Biochemist: The target is glycine cleavage system H protein: MTKVTASLLYSEDHEWVQKLEGNRVRIGISDYAQDQLGDIVFVEHAEVNDQVTANEAMGTIESVKTASELYSPVSGTIVNVNEALEHAPEIINEEPYEAGWLIEVEMSNPAELDELLSESEYQNFVSEGEE

The starting binder is this nanobody: EVQLVESGGGLVQPGGSLTLSCAASGFTFSPDLMAWYRQAPGKKRELVAYILISGIAEYMKSVKGRFTISRDNAKNSVYLQMNSLRAEDTAVYYCAAYGKDPRSRYWGQGTLVTVSS

This is the structural model for those sequences.
Amino acid sequence: MTKVTASLLYSEDHEWVQKLEGNRVRIGISDYAQDQLGDIVFVEHAEVNDQVTANEAMGTIESVKTASELYSPVSGTIVNVNEALEHAPEIINEEPYEAGWLIEVEMSNPAELDELLSESEYQNFVSEGEE
Amino acid sequence: EVQLVESGGGLVQPGGSLTLSCAASGFTFSPDLMAWYRQAPGKKRELVAYILISGIAEYMKSVKGRFTISRDNAKNSVYLQMNSLRAEDTAVYYCAAYGKDPRSRYWGQGTLVTVSS
């Protein structure tokens, strides 16, 4: 690994959060989540300037197996959306932590990050659920 | 009939450069998204980069800063400029394009890139 990046934070709803500059974050779903969902065929698009609230539904994701709600890990204003997912939602399966990101949010309450799981805490959370 | 034709592959030394090209035909409108994928022997096919019709592009981490994707919407063509090539970039590179229907992804035949001394 030649690149130093901040560790991702995770929600118990299997969403990751990457800190960007200022109060901006990038949000996606974890590798575990995309694997559990299977082949993704549709993502409900959020719009730039939409508001999201921590722990409230912000959209849907559909796979060949099921449909699931997306819950925001933070509160704030959507400032960017991944337009590629309208055309190629399977990028989430292929690159969940990179090209498969969902939205970018300007946080209204950065302290909400303190309630999220670290990478190691998330690994333990997933492990305990699977047994 | 939709067709994608790649070209530009070949043998190159580490640190070298290649430009891949892909011409798309048979689309009623320019493809909304064009992409390059690659598949190394024994590995699954992986996304390298994509570019939207607007020009917005994204790259896999291992190629960011070394590869540049671009497109010419008038020609329905996509290009991949590959610089600072490494042995791990050796793969068959595939062009992909997405039509108006979200699930209509089209593939080219692939072009082999070999990075070797």

Structural biologist: All structures and binding effects here are computed rather than measured.

Biochemist: Numbering sequentially along each chain, is changing the binder's Pro102 to Lys deleterious to binding?

Structural biologist: Yes, it is predicted to be deleterious. Pro102, in CDR3, only grazes the target's Glu86 and His87, yet with lysine there is no reliable model of the complex. Proline's rigidity may help shape the loop, and it stays.

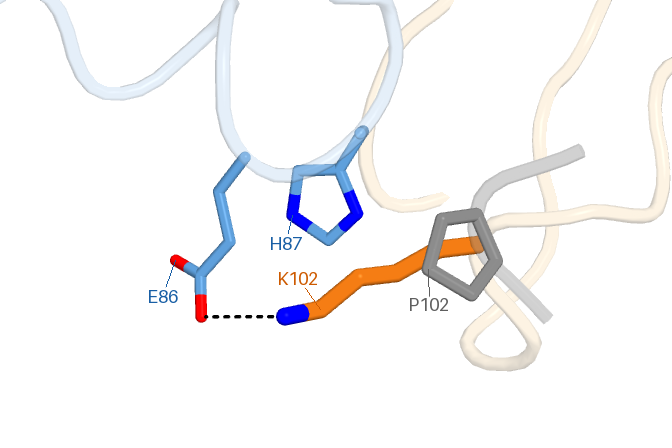
Binder Pro102 to Lys, with the old side chain gray, the new one orange, and target Glu86 and His87 blue. Here and below, any dashes link polar atoms that lie close in one sampled model; the text counts only contacts that most of the models share.

Biochemist: Is Arg105 to Lys, also in CDR3, a neutral change?

Structural biologist: No, it is predicted to be beneficial. Arginine forms salt bridges with the target's Glu90 and Glu94, while lysine keeps only the one to Glu90. Elsewhere, binder Tyr50 and Glu58 gain contact with target Ala99, and binder Lys61 loses a backbone hydrogen bond to target Glu98. A small shift in seating may outweigh the lost bridge. This becomes the working design.

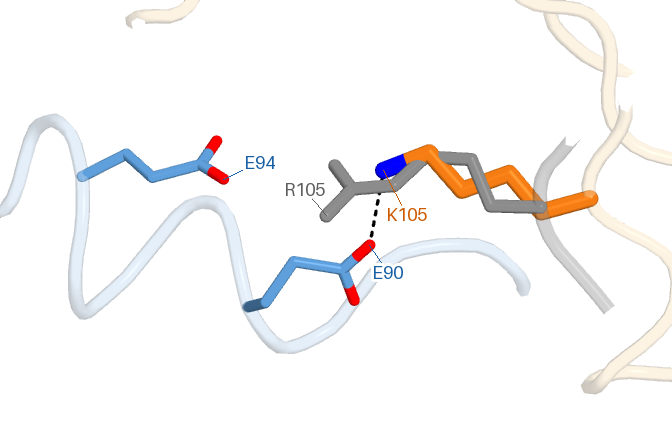
Binder Arg105 to Lys, beside target Glu90 and Glu94.

Biochemist: Does a variant with Tyr50 to Trp, Glu58 to Trp and Tyr98 to Asp bind the target more tightly than the working design?

Structural biologist: No, predicted binding is far weaker. In CDR2, Tyr50 hydrogen-bonds to target Asn82, and Glu58 pairs with target Arg26 and Trp101. In CDR3, Tyr98 hydrogen-bonds to target Glu90. The variant cannot be placed with confidence. Crowding by the tryptophans or repulsion between aspartate and Glu90 could be responsible, but the effects cannot be separated.

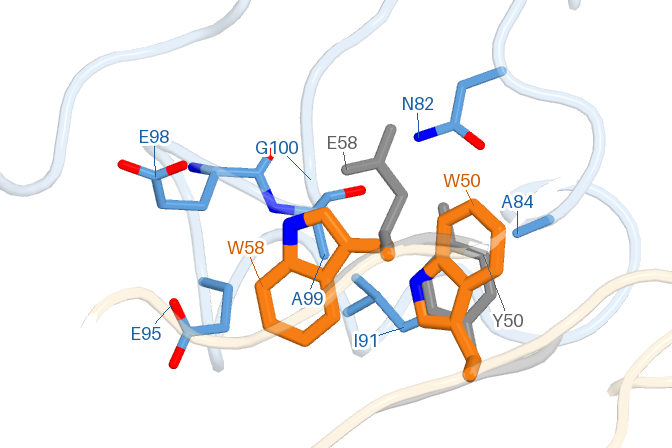
Binder Tyr50 to Trp and Glu58 to Trp, laid onto the earlier pose near target Asn82, Ala84, Ile91 and Ala99.

Biochemist: What's the verdict on Tyr50 to Phe alone?

Structural biologist: Unfavourable, with much weaker predicted binding. Tyrosine rests against the target's Ala84, Ile91 and Ala99, and hydrogen-bonds to Asn82 and the Ala99 backbone. Phenylalanine keeps the ring but yields no dependable complex, which suggests that the hydroxyl matters in this design.

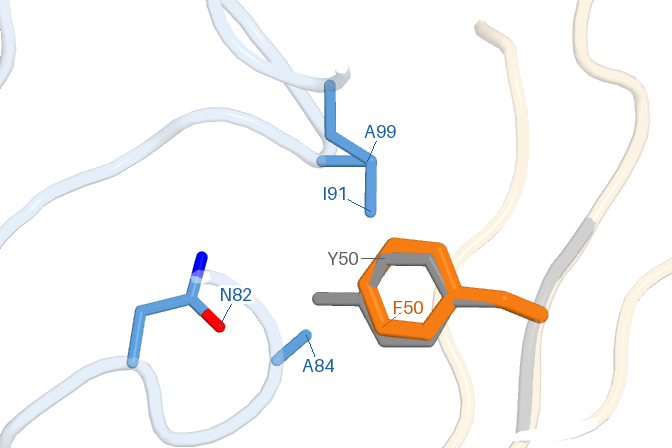
Binder Tyr50 to Phe, laid onto the earlier pose near target Asn82, Ala84, Ile91 and Ala99.

Biochemist: Which way does affinity shift with Tyr50 to Lys, Leu52 to Phe and Tyr98 to Asn together?

Structural biologist: Downward; predicted affinity drops sharply, and no clear binding arrangement emerges. Besides replacing Tyr50, this alters CDR2's Leu52, which lies against target Glu83 and Ala84, and removes the Tyr98 ring from target His87 and Ala88. Poorer cover of that helical surface is plausible, though no single change can be blamed.

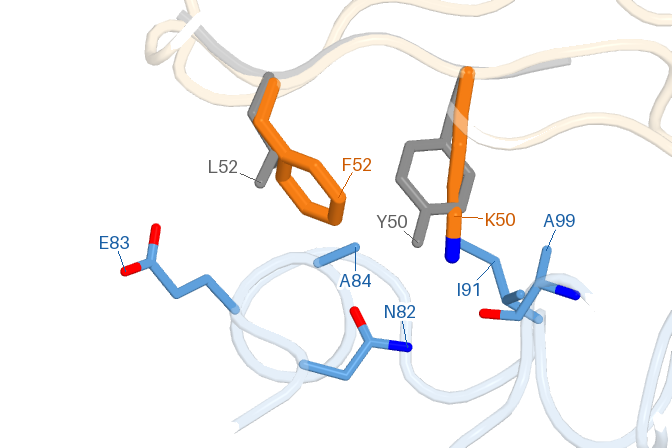
Binder Tyr50 to Lys and Leu52 to Phe, laid onto the earlier pose near target Asn82, Glu83, Ala84, Ile91 and Ala99.

Biochemist: Does the Tyr50 to Leu variant bind more tightly than the working design does?

Structural biologist: No, it is predicted to bind far less tightly, and its placement is uncertain. Leucine is hydrophobic enough for the target's Ala84 and Ile91, but it is shorter than tyrosine and cannot replace the hydrogen bonds to Asn82 and Ala99, on which this design seems to depend.

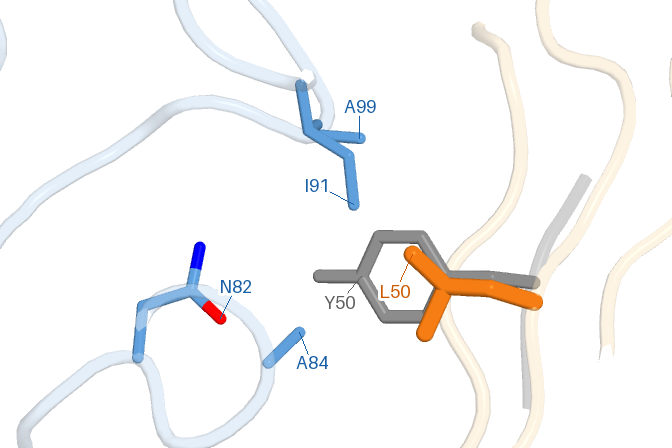
Binder Tyr50 to Leu, with target Asn82, Ala84, Ile91 and Ala99.

Biochemist: Is Gly99 to Glu, in CDR3, deleterious?

Structural biologist: No, it is predicted to be about neutral. Glycine brushes target His87, and glutamate finds no steady partner. Binder Arg103 gains contact with target Pro89 and hydrogen bonds to the backbones of Val41 and Glu86. However, binder Tyr50 loses its hydrogen bond to target Ala99, and binder Glu58 and Tyr98 lose some packing. These may cancel out. Gly99 stays.

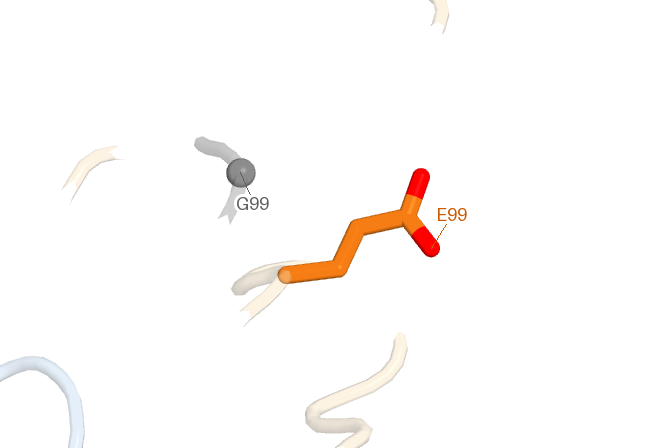
Binder Gly99 to Glu, with no target residue close enough to be drawn.

Biochemist: Is Leu33 to Ile with Lys105 to Ile neutral as far as binding goes?

Structural biologist: No, the pair is predicted to be strongly detrimental, leaving no convincing complex. Leu33, in CDR1, sits against target Ala84 and His87, and Lys105 bridges to target Glu90. Isoleucine cannot make that salt bridge, and its branching near the backbone may fit poorly at 33. Either could contribute.

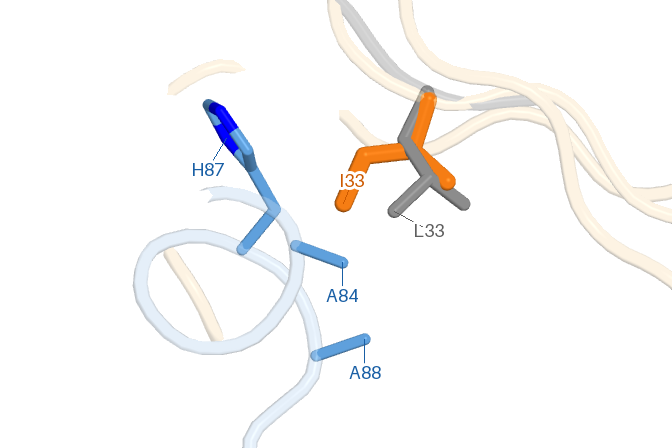
Binder Leu33 to Ile, laid onto the earlier pose near target Ala84, His87 and Ala88.

Biochemist: Does the Tyr50 to Glu variant hold the target more tightly than the working design?

Structural biologist: No, modelled binding is far weaker, with no settled orientation. Glutamate can accept hydrogen bonds, but it puts a charge where the ring meets the target's Ala84, Ile91 and Ala99. That probably suits neither this nonpolar patch nor its acidic surroundings.

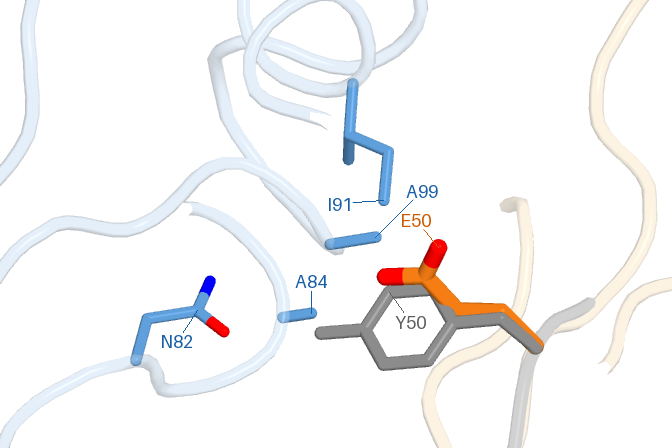
Binder Tyr50 to Glu, laid onto the earlier pose near target Asn82, Ala84, Ile91 and Ala99.

Biochemist: What's the verdict on combining Asp32 to Met, Tyr50 to Leu and Lys105 to Arg?

Structural biologist: Favourable: predicted binding improves, and all three enter the working design. Met32, in CDR1, touches target His87 as aspartate does, but without a negative charge near an acidic surface. Leu50 keeps only the contact with target Ala84, while Arg105 bridges to both Glu90 and Glu94 again. Binder Lys61 regains its bond to target Glu98, and binder Glu58 loses its salt bridge to target Arg26.

Leu50 alone is very damaging in the predictions, so its effect depends on position 32, position 105 or both. Perhaps arginine seats the binder so that tyrosine's hydrogen bonds are dispensable.

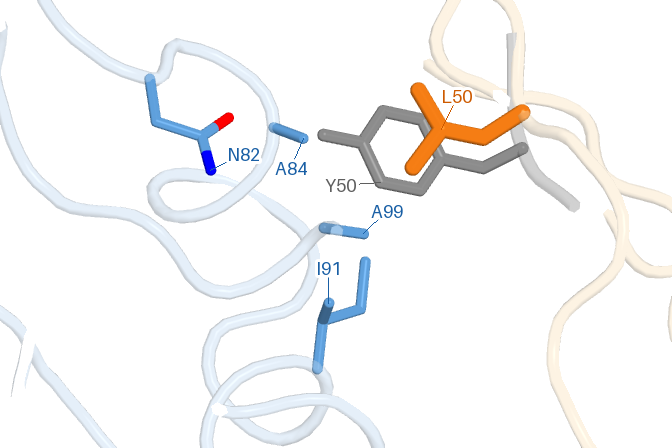
Binder Tyr50 to Leu, beside target Asn82, Ala84, Ile91 and Ala99.

Biochemist: Predict the direction in which Ile56 to Leu shifts affinity.

Structural biologist: Downward; affinity is expected to drop. Ile56, in CDR2, only skims target Glu83, and leucine makes no lasting contact. So little contact does not explain the loss. Ile56 stays.

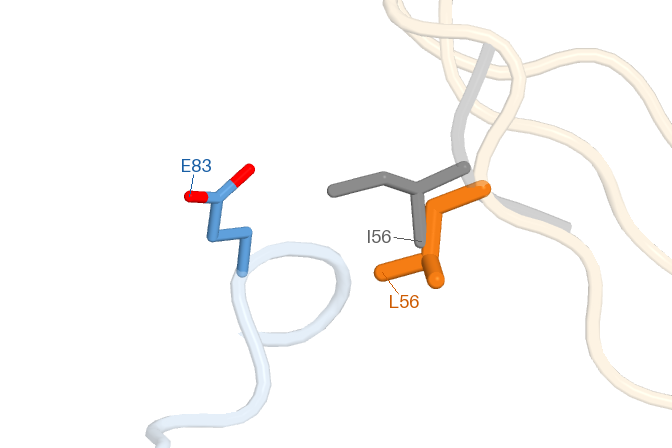
Binder Ile56 to Leu, near target Glu83.

Biochemist: Does the Phe29 to Ser variant bind more tightly than the working design does?

Structural biologist: Yes, more tightly in the prediction, so Ser29 is carried forward. Neither residue at this CDR1 position has a steady contact with the target, but binder Tyr98 gains packing against target Glu90. The benefit may be indirect, through the way the loops sit.

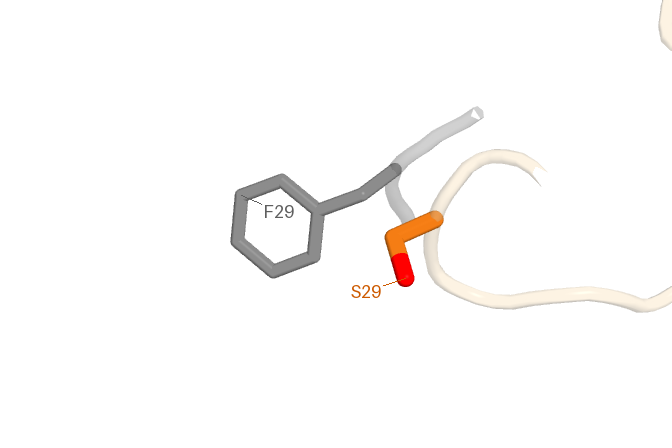
Binder Phe29 to Ser, with no target residue close enough to be drawn.

Biochemist: Is Arg105 to Leu deleterious to binding?

Structural biologist: Yes, it is predicted to be severely deleterious. Leucine cannot form arginine's salt bridges to target Glu90 and Glu94, and the binder has no trustworthy placement. This single change suggests that a positive charge matters here, and Arg105 stays.

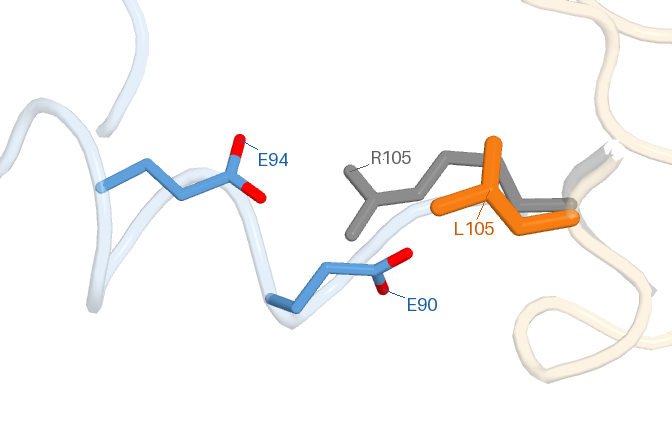
Binder Arg105 to Leu, laid onto the earlier pose near target Glu90 and Glu94.

Biochemist: Is Glu58 to Asp with Tyr98 to Trp neutral?

Structural biologist: No, the computed benefit is large, and both join the working design. Asp58 keeps the hydrogen bond to target Trp101 with a shorter side chain, giving up glutamate's packing there. Trp98, like tyrosine, lies against target Ala88 and hydrogen-bonds to Glu90. Binder Arg103 now also leans on Glu90, while Arg105 loses its bridge to it. Similar chemistry in different shapes may fit better, but neither change can take the credit alone.

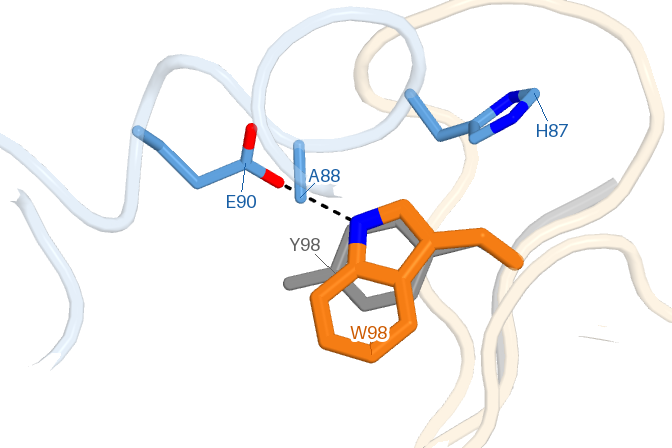
Binder Tyr98 to Trp, with target His87, Ala88 and Glu90.

Biochemist: Does the Asp58 to Val variant bind the target more tightly than that?

Structural biologist: No, predicted binding is far weaker, and the complex is no longer well defined. Valine's side chain cannot accept a hydrogen bond from target Trp101, which probably accounts for the loss. Asp58 stays.

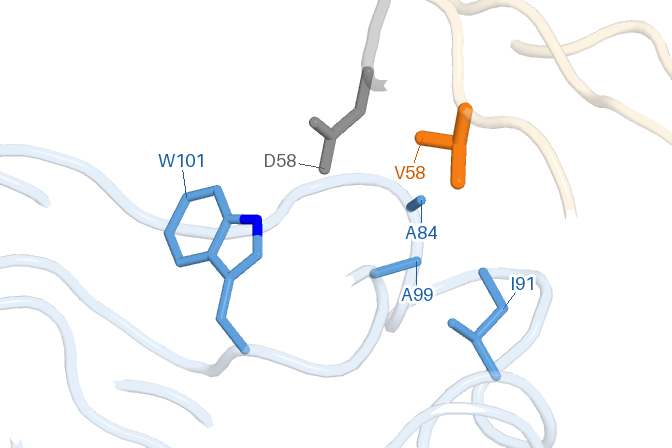
Binder Asp58 to Val, with target Ala84, Ile91, Ala99 and Trp101.

Biochemist: What's the verdict on Leu50 to Tyr with Arg105 to Lys?

Structural biologist: Unfavourable, with much weaker predicted binding, so neither is kept. Tyr50 retains the contact with target Ala84 and adds a hydrogen bond to Asn82, and Lys105 preserves the bridge to Glu94. However, binder Arg103 loses its backbone hydrogen bond with target His87 and its packing against Pro89 and Glu90. A pairing that suits an earlier design appears to loosen CDR3 in this one.

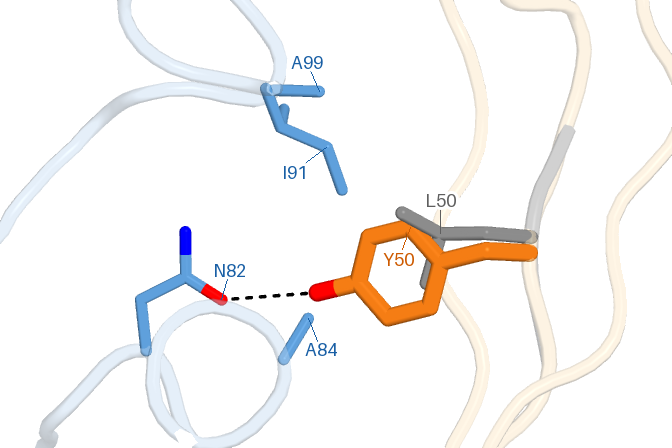
Binder Leu50 to Tyr, with target Asn82, Ala84, Ile91 and Ala99.

Biochemist: Which design comes out best overall?

Structural biologist: The one carrying Phe29 to Ser, Asp32 to Met, Tyr50 to Leu, Glu58 to Asp and Tyr98 to Trp, with the original Arg105. It is predicted to bind far better than the starting nanobody, with a confidently modelled interface.

Its sequence is: EVQLVESGGGLVQPGGSLTLSCAASGFTSSPMLMAWYRQAPGKKRELVALILISGIADYMKSVKGRFTISRDNAKNSVYLQMNSLRAEDTAVYYCAAWGKDPRSRYWGQGTLVTVSS

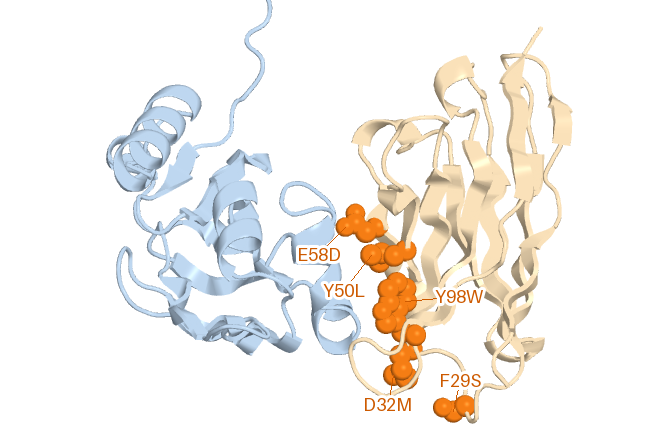
The whole final complex, with the target pale blue, the binder pale orange and the side chains that differ from the start as orange spheres.

Biochemist: What does this target want from a binder?

Structural biologist: The predictions favour nonpolar cover for its helical surface, with binder Met32 on target His87 and binder Leu33, Leu50 and Leu52 around target Ala84. They favour an aromatic hydrogen-bond donor at 98 facing target Ala88 and Glu90, an acceptor such as aspartate at 58 for target Trp101, and a positive charge at 105 for target Glu90 or Glu94. Binder Arg103 adds contacts around target Val41 and Pro89, while framework Tyr37, Leu47 and Lys61 hold target Glu94, Glu95 and Glu98.

They disfavour nonpolar replacements at 58 and 105, charged residues at 50, lysine at 102 and leucine at 56. The choice between tyrosine and leucine at 50 appears to depend on the rest of the binder, so it is best judged together with positions 32 and 105.